The target is a response regulator from Geminicoccus, or possibly one domain of it. Its binding site was a largely helical surface, with a hydrophobic patch bordered by acidic side chains and a neighbouring loop.

Target sequence: MRRVLLVEDETLVALLLEDMLDDLGFEVVEVASQLETALDLVERVAFDVAVLDVNLGGYIRSFPVADRLRLRGIPFIFATGHERSGLAIAYPGTPVVQKPFRRDELSEALQRALAKNRS

Starting nanobody (VHH) sequence: EVQLVESGGGLVQPGGSLTLSCAASGSSISRYAVAWYRQAPGKKRELVAGITTGGRANYMDSVKGRFTISRDNAKNSVYLQMNSLRAEDTAVYYCAALRYDPGGGISEEEYWGQGTLVTVSS

In silico complex, binder last:
Amino acid sequence: MRRVLLVEDETLVALLLEDMLDDLGFEVVEVASQLETALDLVERVAFDVAVLDVNLGGYIRSFPVADRLRLRGIPFIFATGHERSGLAIAYPGTPVVQKPFRRDELSEALQRALAKNRS
Amino acid sequence: EVQLVESGGGLVQPGGSLTLSCAASGSSISRYAVAWYRQAPGKKRELVAGITTGGRANYMDSVKGRFTISRDNAKNSVYLQMNSLRAEDTAVYYCAALRYDPGGGISEEEYWGQGTLVTVSS
């Protein structure tokens, strides 16, 4: 079972994403609601892929987490309610699902991230 | 769509226990992730515990080992068992729910109860 780090600041949304990921055969091993917690977990916890909301409340963005994951060669996707055009420039080839999204859209993005191959 | 009513609050001594209930009506709670929040006077509302539709639980650090969230879909209810209560647990406790909608993703409508007061005092 592939292990997921989920970075999402809205608790009820995070709980539903855990349900969706579980339905897709993934195990959410940690959920981070704040940037500093997410950065710490990236360094300390073993996981296979990350799901990152772009906005973590207020003006705080998850981009430092994405940068750390890229440096460590860990695949990730963005799940966001915001326009995705800037993400394609800053993070070319990183899958993005725009909220609201279906279960199959999330699955397809995760499969693409894992298939870019971090074996 | 779903109406939530909290109950079980009251006055309790430090070290005591209470069980809060979040009773749902109008719709089945089985489709909803549910969380308990609390708000002490003059403070921001904070997460206490959450439970997925599948029954997996999450807790804030200060309540881990003392509080247990559970769901009973047959009774259309979610519970918060609070043990080893401390003065800092004094707050109005609210349950909130957000549904998963198969094929459509996560709903935009959050539903909230009116709250139940928990007072922990000597």

Residues are numbered sequentially along each chain, not by an antibody scheme. All structures and binding changes came from computational prediction, and none was measured in the lab.

At the start, binder A33 in CDR1 and L98, Y100 and I106 in CDR3 covered the patch formed by target L12, V13, L15, L16, L17 and M20. CDR2 met the acidic border of target E18, D19 and D22. Each candidate was made from, and compared with, the baseline, meaning the best design so far.

## Candidate 1: N58H

Introducing N58H into CDR2 gave an improvement in predicted binding. Histidine kept the asparagine's hydrogen bond to target E18 and added packing against L15, so its polar ring plausibly suited the boundary between acidic and hydrophobic surface. Binder Y100 also gained hydrogen bonds to the target backbone at L16 and M20. This became the baseline.

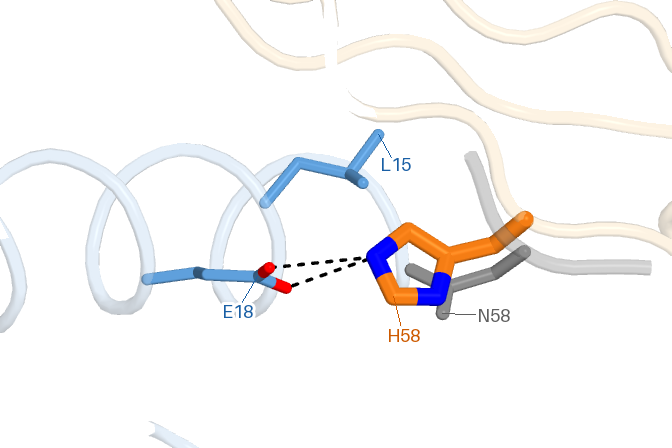
N58H beside target L15 and E18, with the old side chain gray, the new one orange and target residues blue. Throughout, dashed lines are the polar contacts of just the one model drawn; only those that persist from model to model count as bonds in the text.

## Candidate 2: G105A

Consider G105A in CDR3, which raised the predicted affinity. Glycine had only grazed target F101 and R102, whereas alanine rested against P100 and F101. Binder I106 gained target V13 and lost M20, and binder Y100 lost its packing on D19. The added methyl probably gave the loop a small hydrophobic foothold, and it was carried forward.

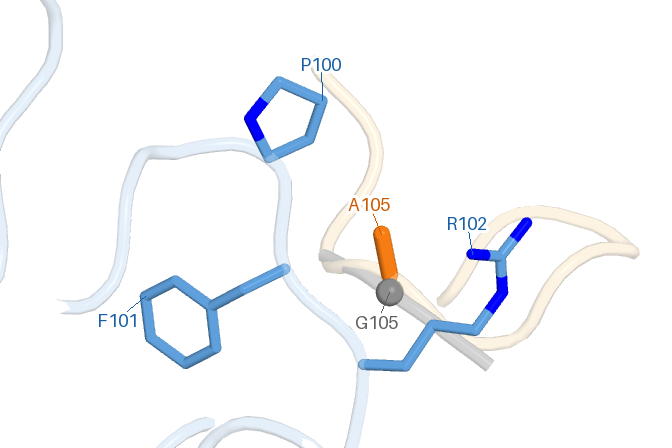
G105A with target P100, F101 and R102.

## Candidate 3: R31K and Y100F

The computed effect of R31K with Y100F was favorable. Position 31 in CDR1 made no lasting target contact with either side chain. In CDR3, phenylalanine gave up the tyrosine's hydrogen bonds to the target backbone, stayed against L16 and M20, and added D19. The hydroxyl therefore seemed dispensable, although neither replacement could be credited alone. Both entered the baseline.

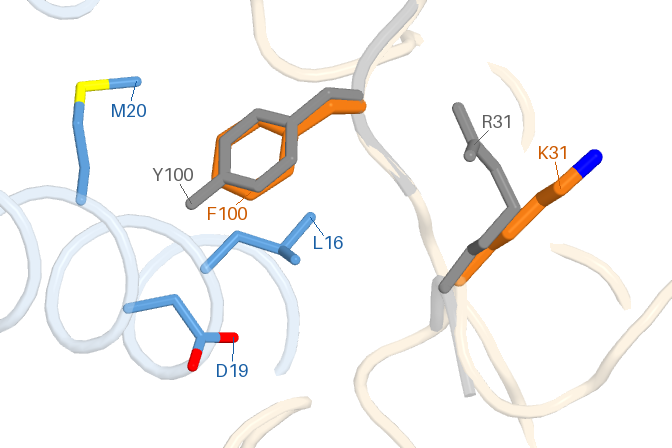
Y100F and R31K, with target L16, D19 and M20.

## Candidate 4: L98D and G103P

Relative to the baseline, L98D with G103P in CDR3 was predicted to bind far worse. No reliable complex emerged. Leucine had lain against target L12, V13 and L16, where burying a carboxylate should be costly. Proline might also have distorted the loop near target R102, so the blame could not be divided.

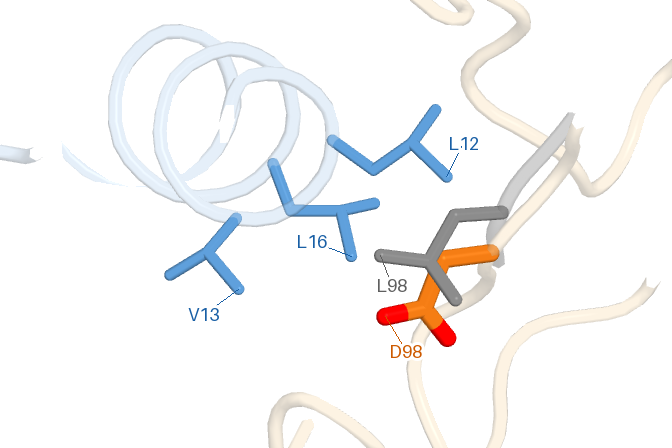
L98D with target L12, V13 and L16.

## Candidate 5: G103E and G104Y

With G103E and G104Y in CDR3, the binder was expected to bind far less avidly. Both glycines had merely brushed the target. Now E103 formed a salt bridge with target R102, and Y104 leaned on P100. Other contacts shifted: binder T52 and A105 gained hydrogen bonds, but A33 lost target L16, G54 lost D19 and A105 lost P100. The new contacts may have come at the cost of the overall fit.

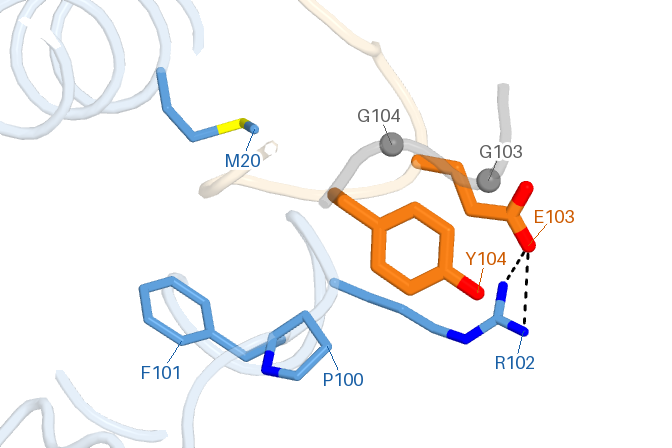
G104Y and G103E with target M20, P100, F101 and R102.

## Candidate 6: R99K

Introducing R99K into CDR3 brought a steep decline in predicted binding. Both side chains only skimmed target L16, so direct contacts did not explain it. Binder A33 lost target L16, and binder I106 traded V13 for F101, which suggested that arginine had helped to shape the loop.

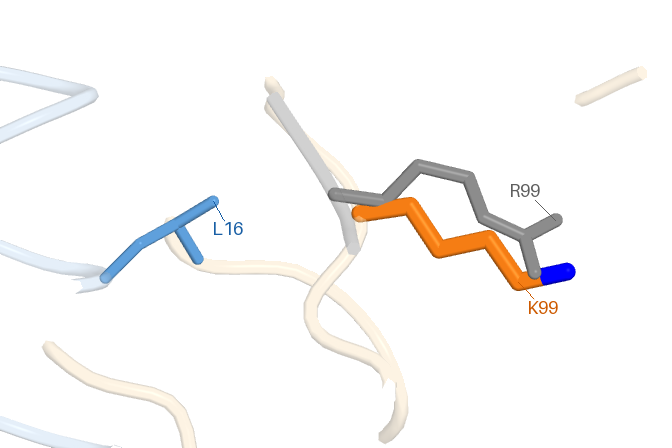
R99K near target L16.

## Candidate 7: T52S and T53I

Consider T52S with T53I in CDR2, which neither raised nor lowered the modelled affinity. Isoleucine lost the threonine's side-chain hydrogen bond to target D19, kept the backbone one and reached L16. Serine stayed on target L15, left E18 and made its own hydrogen bond to D19. Gains and losses apparently cancelled, and the baseline stood.

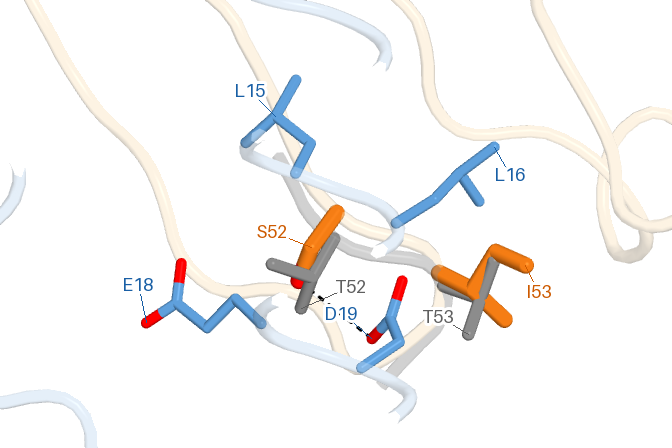
T53I and T52S with target L15, L16, E18 and D19.

## Candidate 8: G104E

The predicted effect of G104E in CDR3 was strongly unfavorable. Glycine had lightly touched target M20 and F101 to R103, while glutamate formed a salt bridge with R102. Binder G103 gained a backbone hydrogen bond to that arginine, and I106 again traded target V13 for F101. The charge pair probably could not repay a change in loop shape.

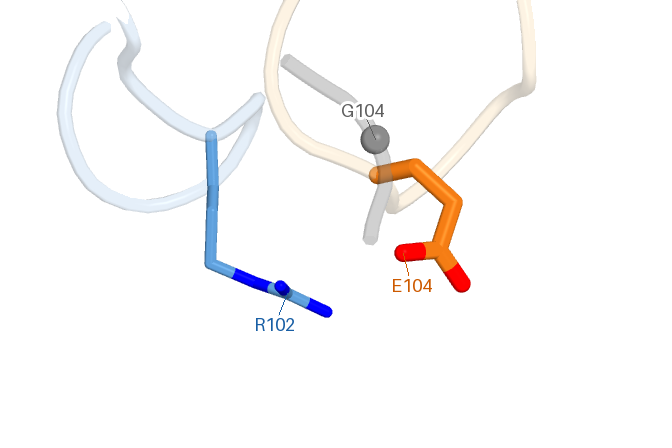
G104E beside target R102.

## Candidate 9: I51L

Relative to the baseline, I51L in CDR2 bound far worse in the prediction. Isoleucine had scarcely reached target L15, yet the variant could not be placed with confidence. Contacts offered no explanation, though the side chain may have supported CDR2 from within the nanobody.

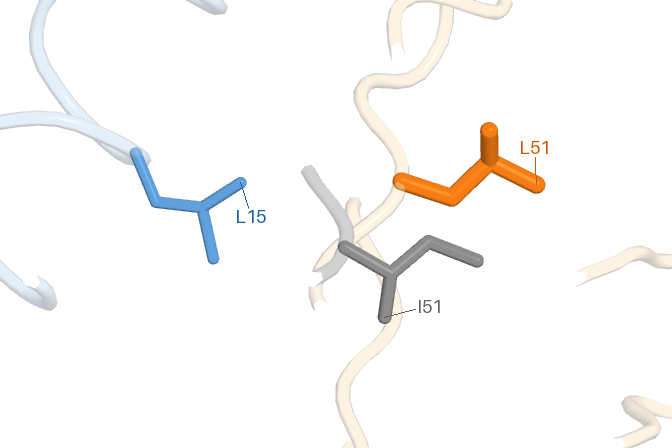
I51L with target L15.

## Candidate 10: A97L

With A97L at the base of CDR3, the binder was expected to hold the target far less avidly. Alanine had made only marginal contact with target L12, and leucine left the binding arrangement uncertain. There may have been no room for a larger side chain.

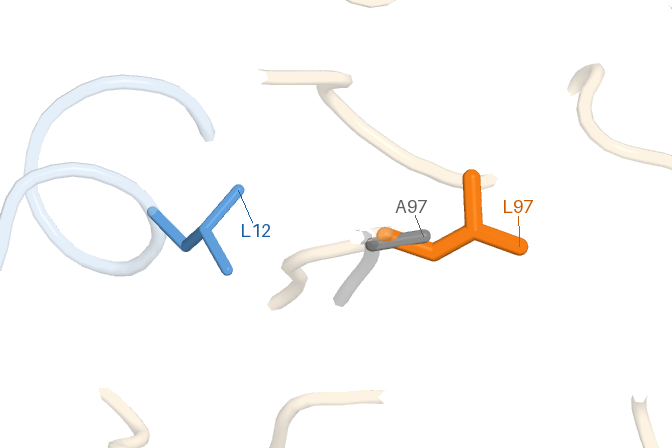
A97L laid onto the earlier design's pose, with target L12.

## Candidate 11: I51K

Introducing I51K gave a large decline in computed binding. As with leucine, no dependable complex emerged. Losing a faint contact with target L15 seemed too little to account for this, and the two results together suggested a structural need for isoleucine's shape.

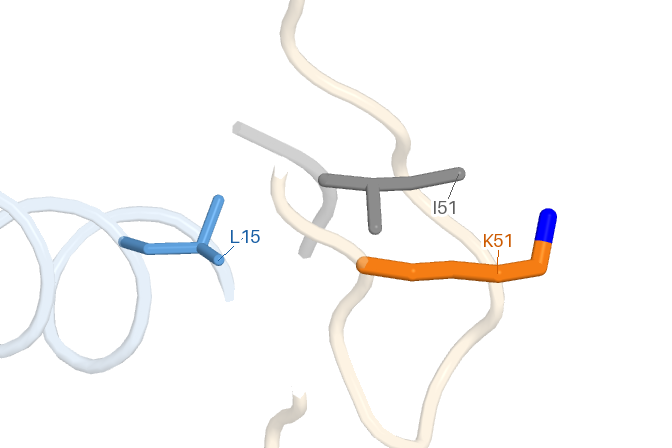
I51K with target L15.

## Candidate 12: A97Y

Consider A97Y, which sharply lowered the predicted affinity. With a ring replacing the methyl near target L12, the binder had no well-defined placement. Aliphatic and aromatic bulk had now fared alike, consistent with crowding.

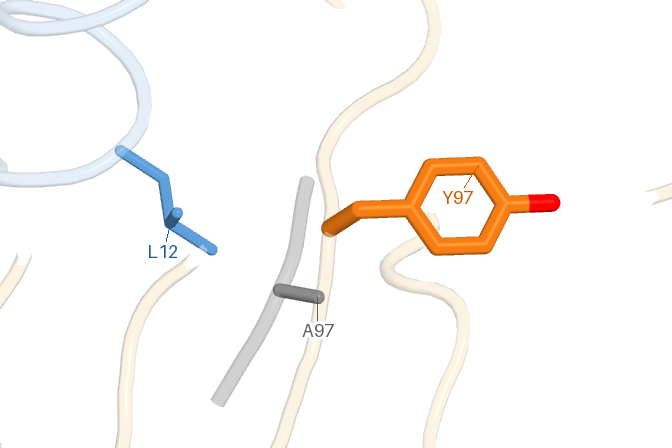
A97Y with target L12.

## Candidate 13: V34I

The modelled effect of V34I in CDR1 was essentially null. Both side chains had only glancing contact with target L12 and L15, so the extra carbon apparently added nothing to the interface. The baseline kept valine.

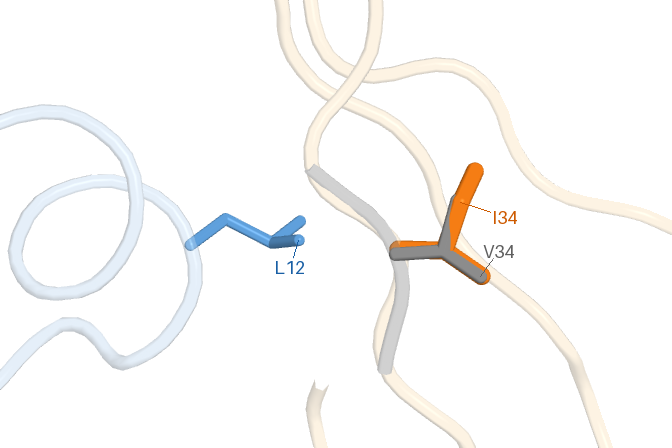
V34I near target L12.

## Candidate 14: A33W and G104W

Relative to the baseline, A33W with G104W was computed to bind far worse. No trustworthy complex was obtained. Binder A33 had sat against target L15 and L16, probably with little room for tryptophan, and earlier candidates altering G104 had also fared badly. Either replacement could have been responsible.

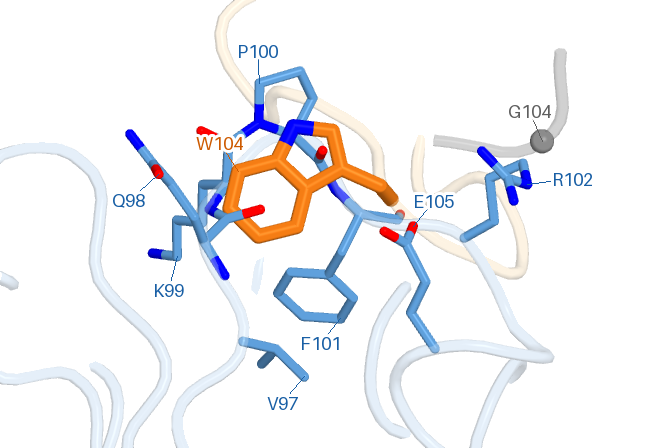
G104W laid onto the earlier design's pose, with target V97 to R102 and E105.

## Candidate 15: G103E

With G103E alone, the binder was expected to bind much as before. Like glycine, glutamate hardly met target R102, and the salt bridge of candidate 5 was absent. That candidate's decline therefore pointed to G104Y, alone or in combination. G103E was not retained.

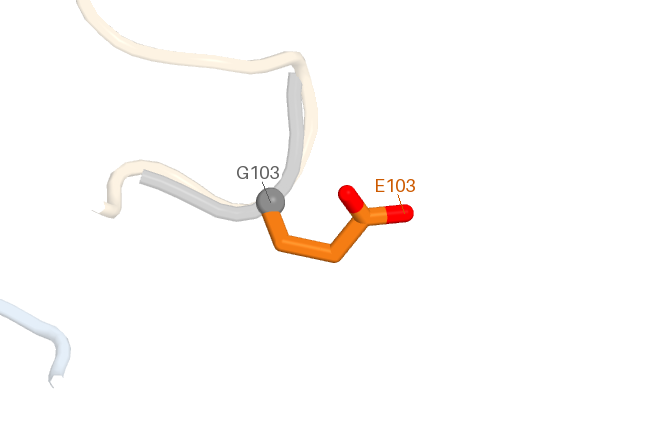
G103E, with no target residue close enough to be drawn.

## Candidate 16: H58K and F100Y

Introducing H58K with F100Y produced a large drop in predicted binding. Histidine had engaged target L15 and E18, and phenylalanine L16, D19 and M20, but the new contacts could not be assigned reliably. Earlier baselines had accommodated Y100, making H58K the likelier cause, though it was never tested alone.

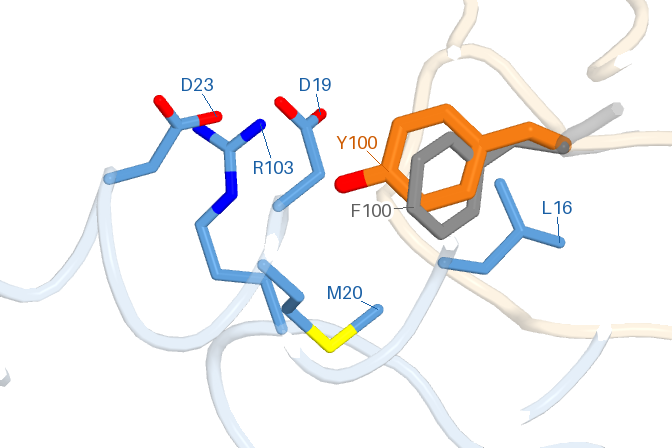
F100Y with target L16, D19, M20, D23 and R103.

## The design and its target

The best design was candidate 3, carrying R31K, N58H, Y100F and G105A. It was predicted to bind far better than the start, with a confidently modelled interface.

Final sequence: EVQLVESGGGLVQPGGSLTLSCAASGSSISKYAVAWYRQAPGKKRELVAGITTGGRAHYMDSVKGRFTISRDNAKNSVYLQMNSLRAEDTAVYYCAALRFDPGGAISEEEYWGQGTLVTVSS

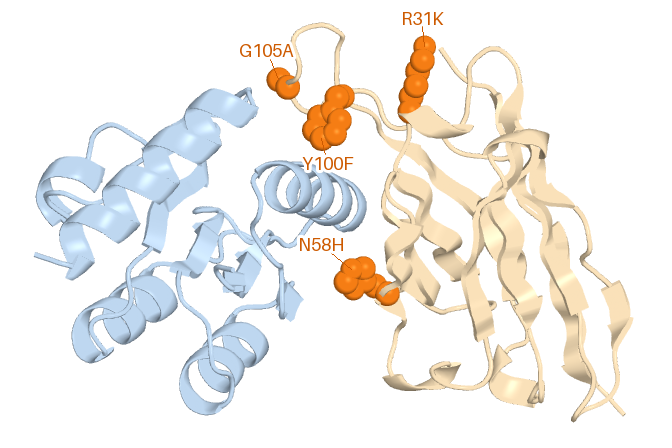
The final complex, with the target pale blue, the binder pale orange and side chains that differ from the start as orange spheres.

The predictions favored hydrophobic cover for the target patch from L12 to M20, supplied by a small A33 and the larger L98, F100 and I106 of the binder. Binder A105 extended that cover to target P100 and F101. The acidic border suited hydrogen-bond donors and positive charge: binder T53 and G54 at target D19, R56 at E18 and D22, and H58 spanning E18 and L15.

They also favored keeping binder I51, A97, R99 and G104, although these hardly touched the target. V34I, G103E and the T52S and T53I pair were tolerated without gain. The things to avoid were bulk at binder position 97 and a large or charged residue at 104, even one offering a salt bridge. On the weaker evidence of paired replacements, so were charge at 98, bulk at 33 and lysine at 58.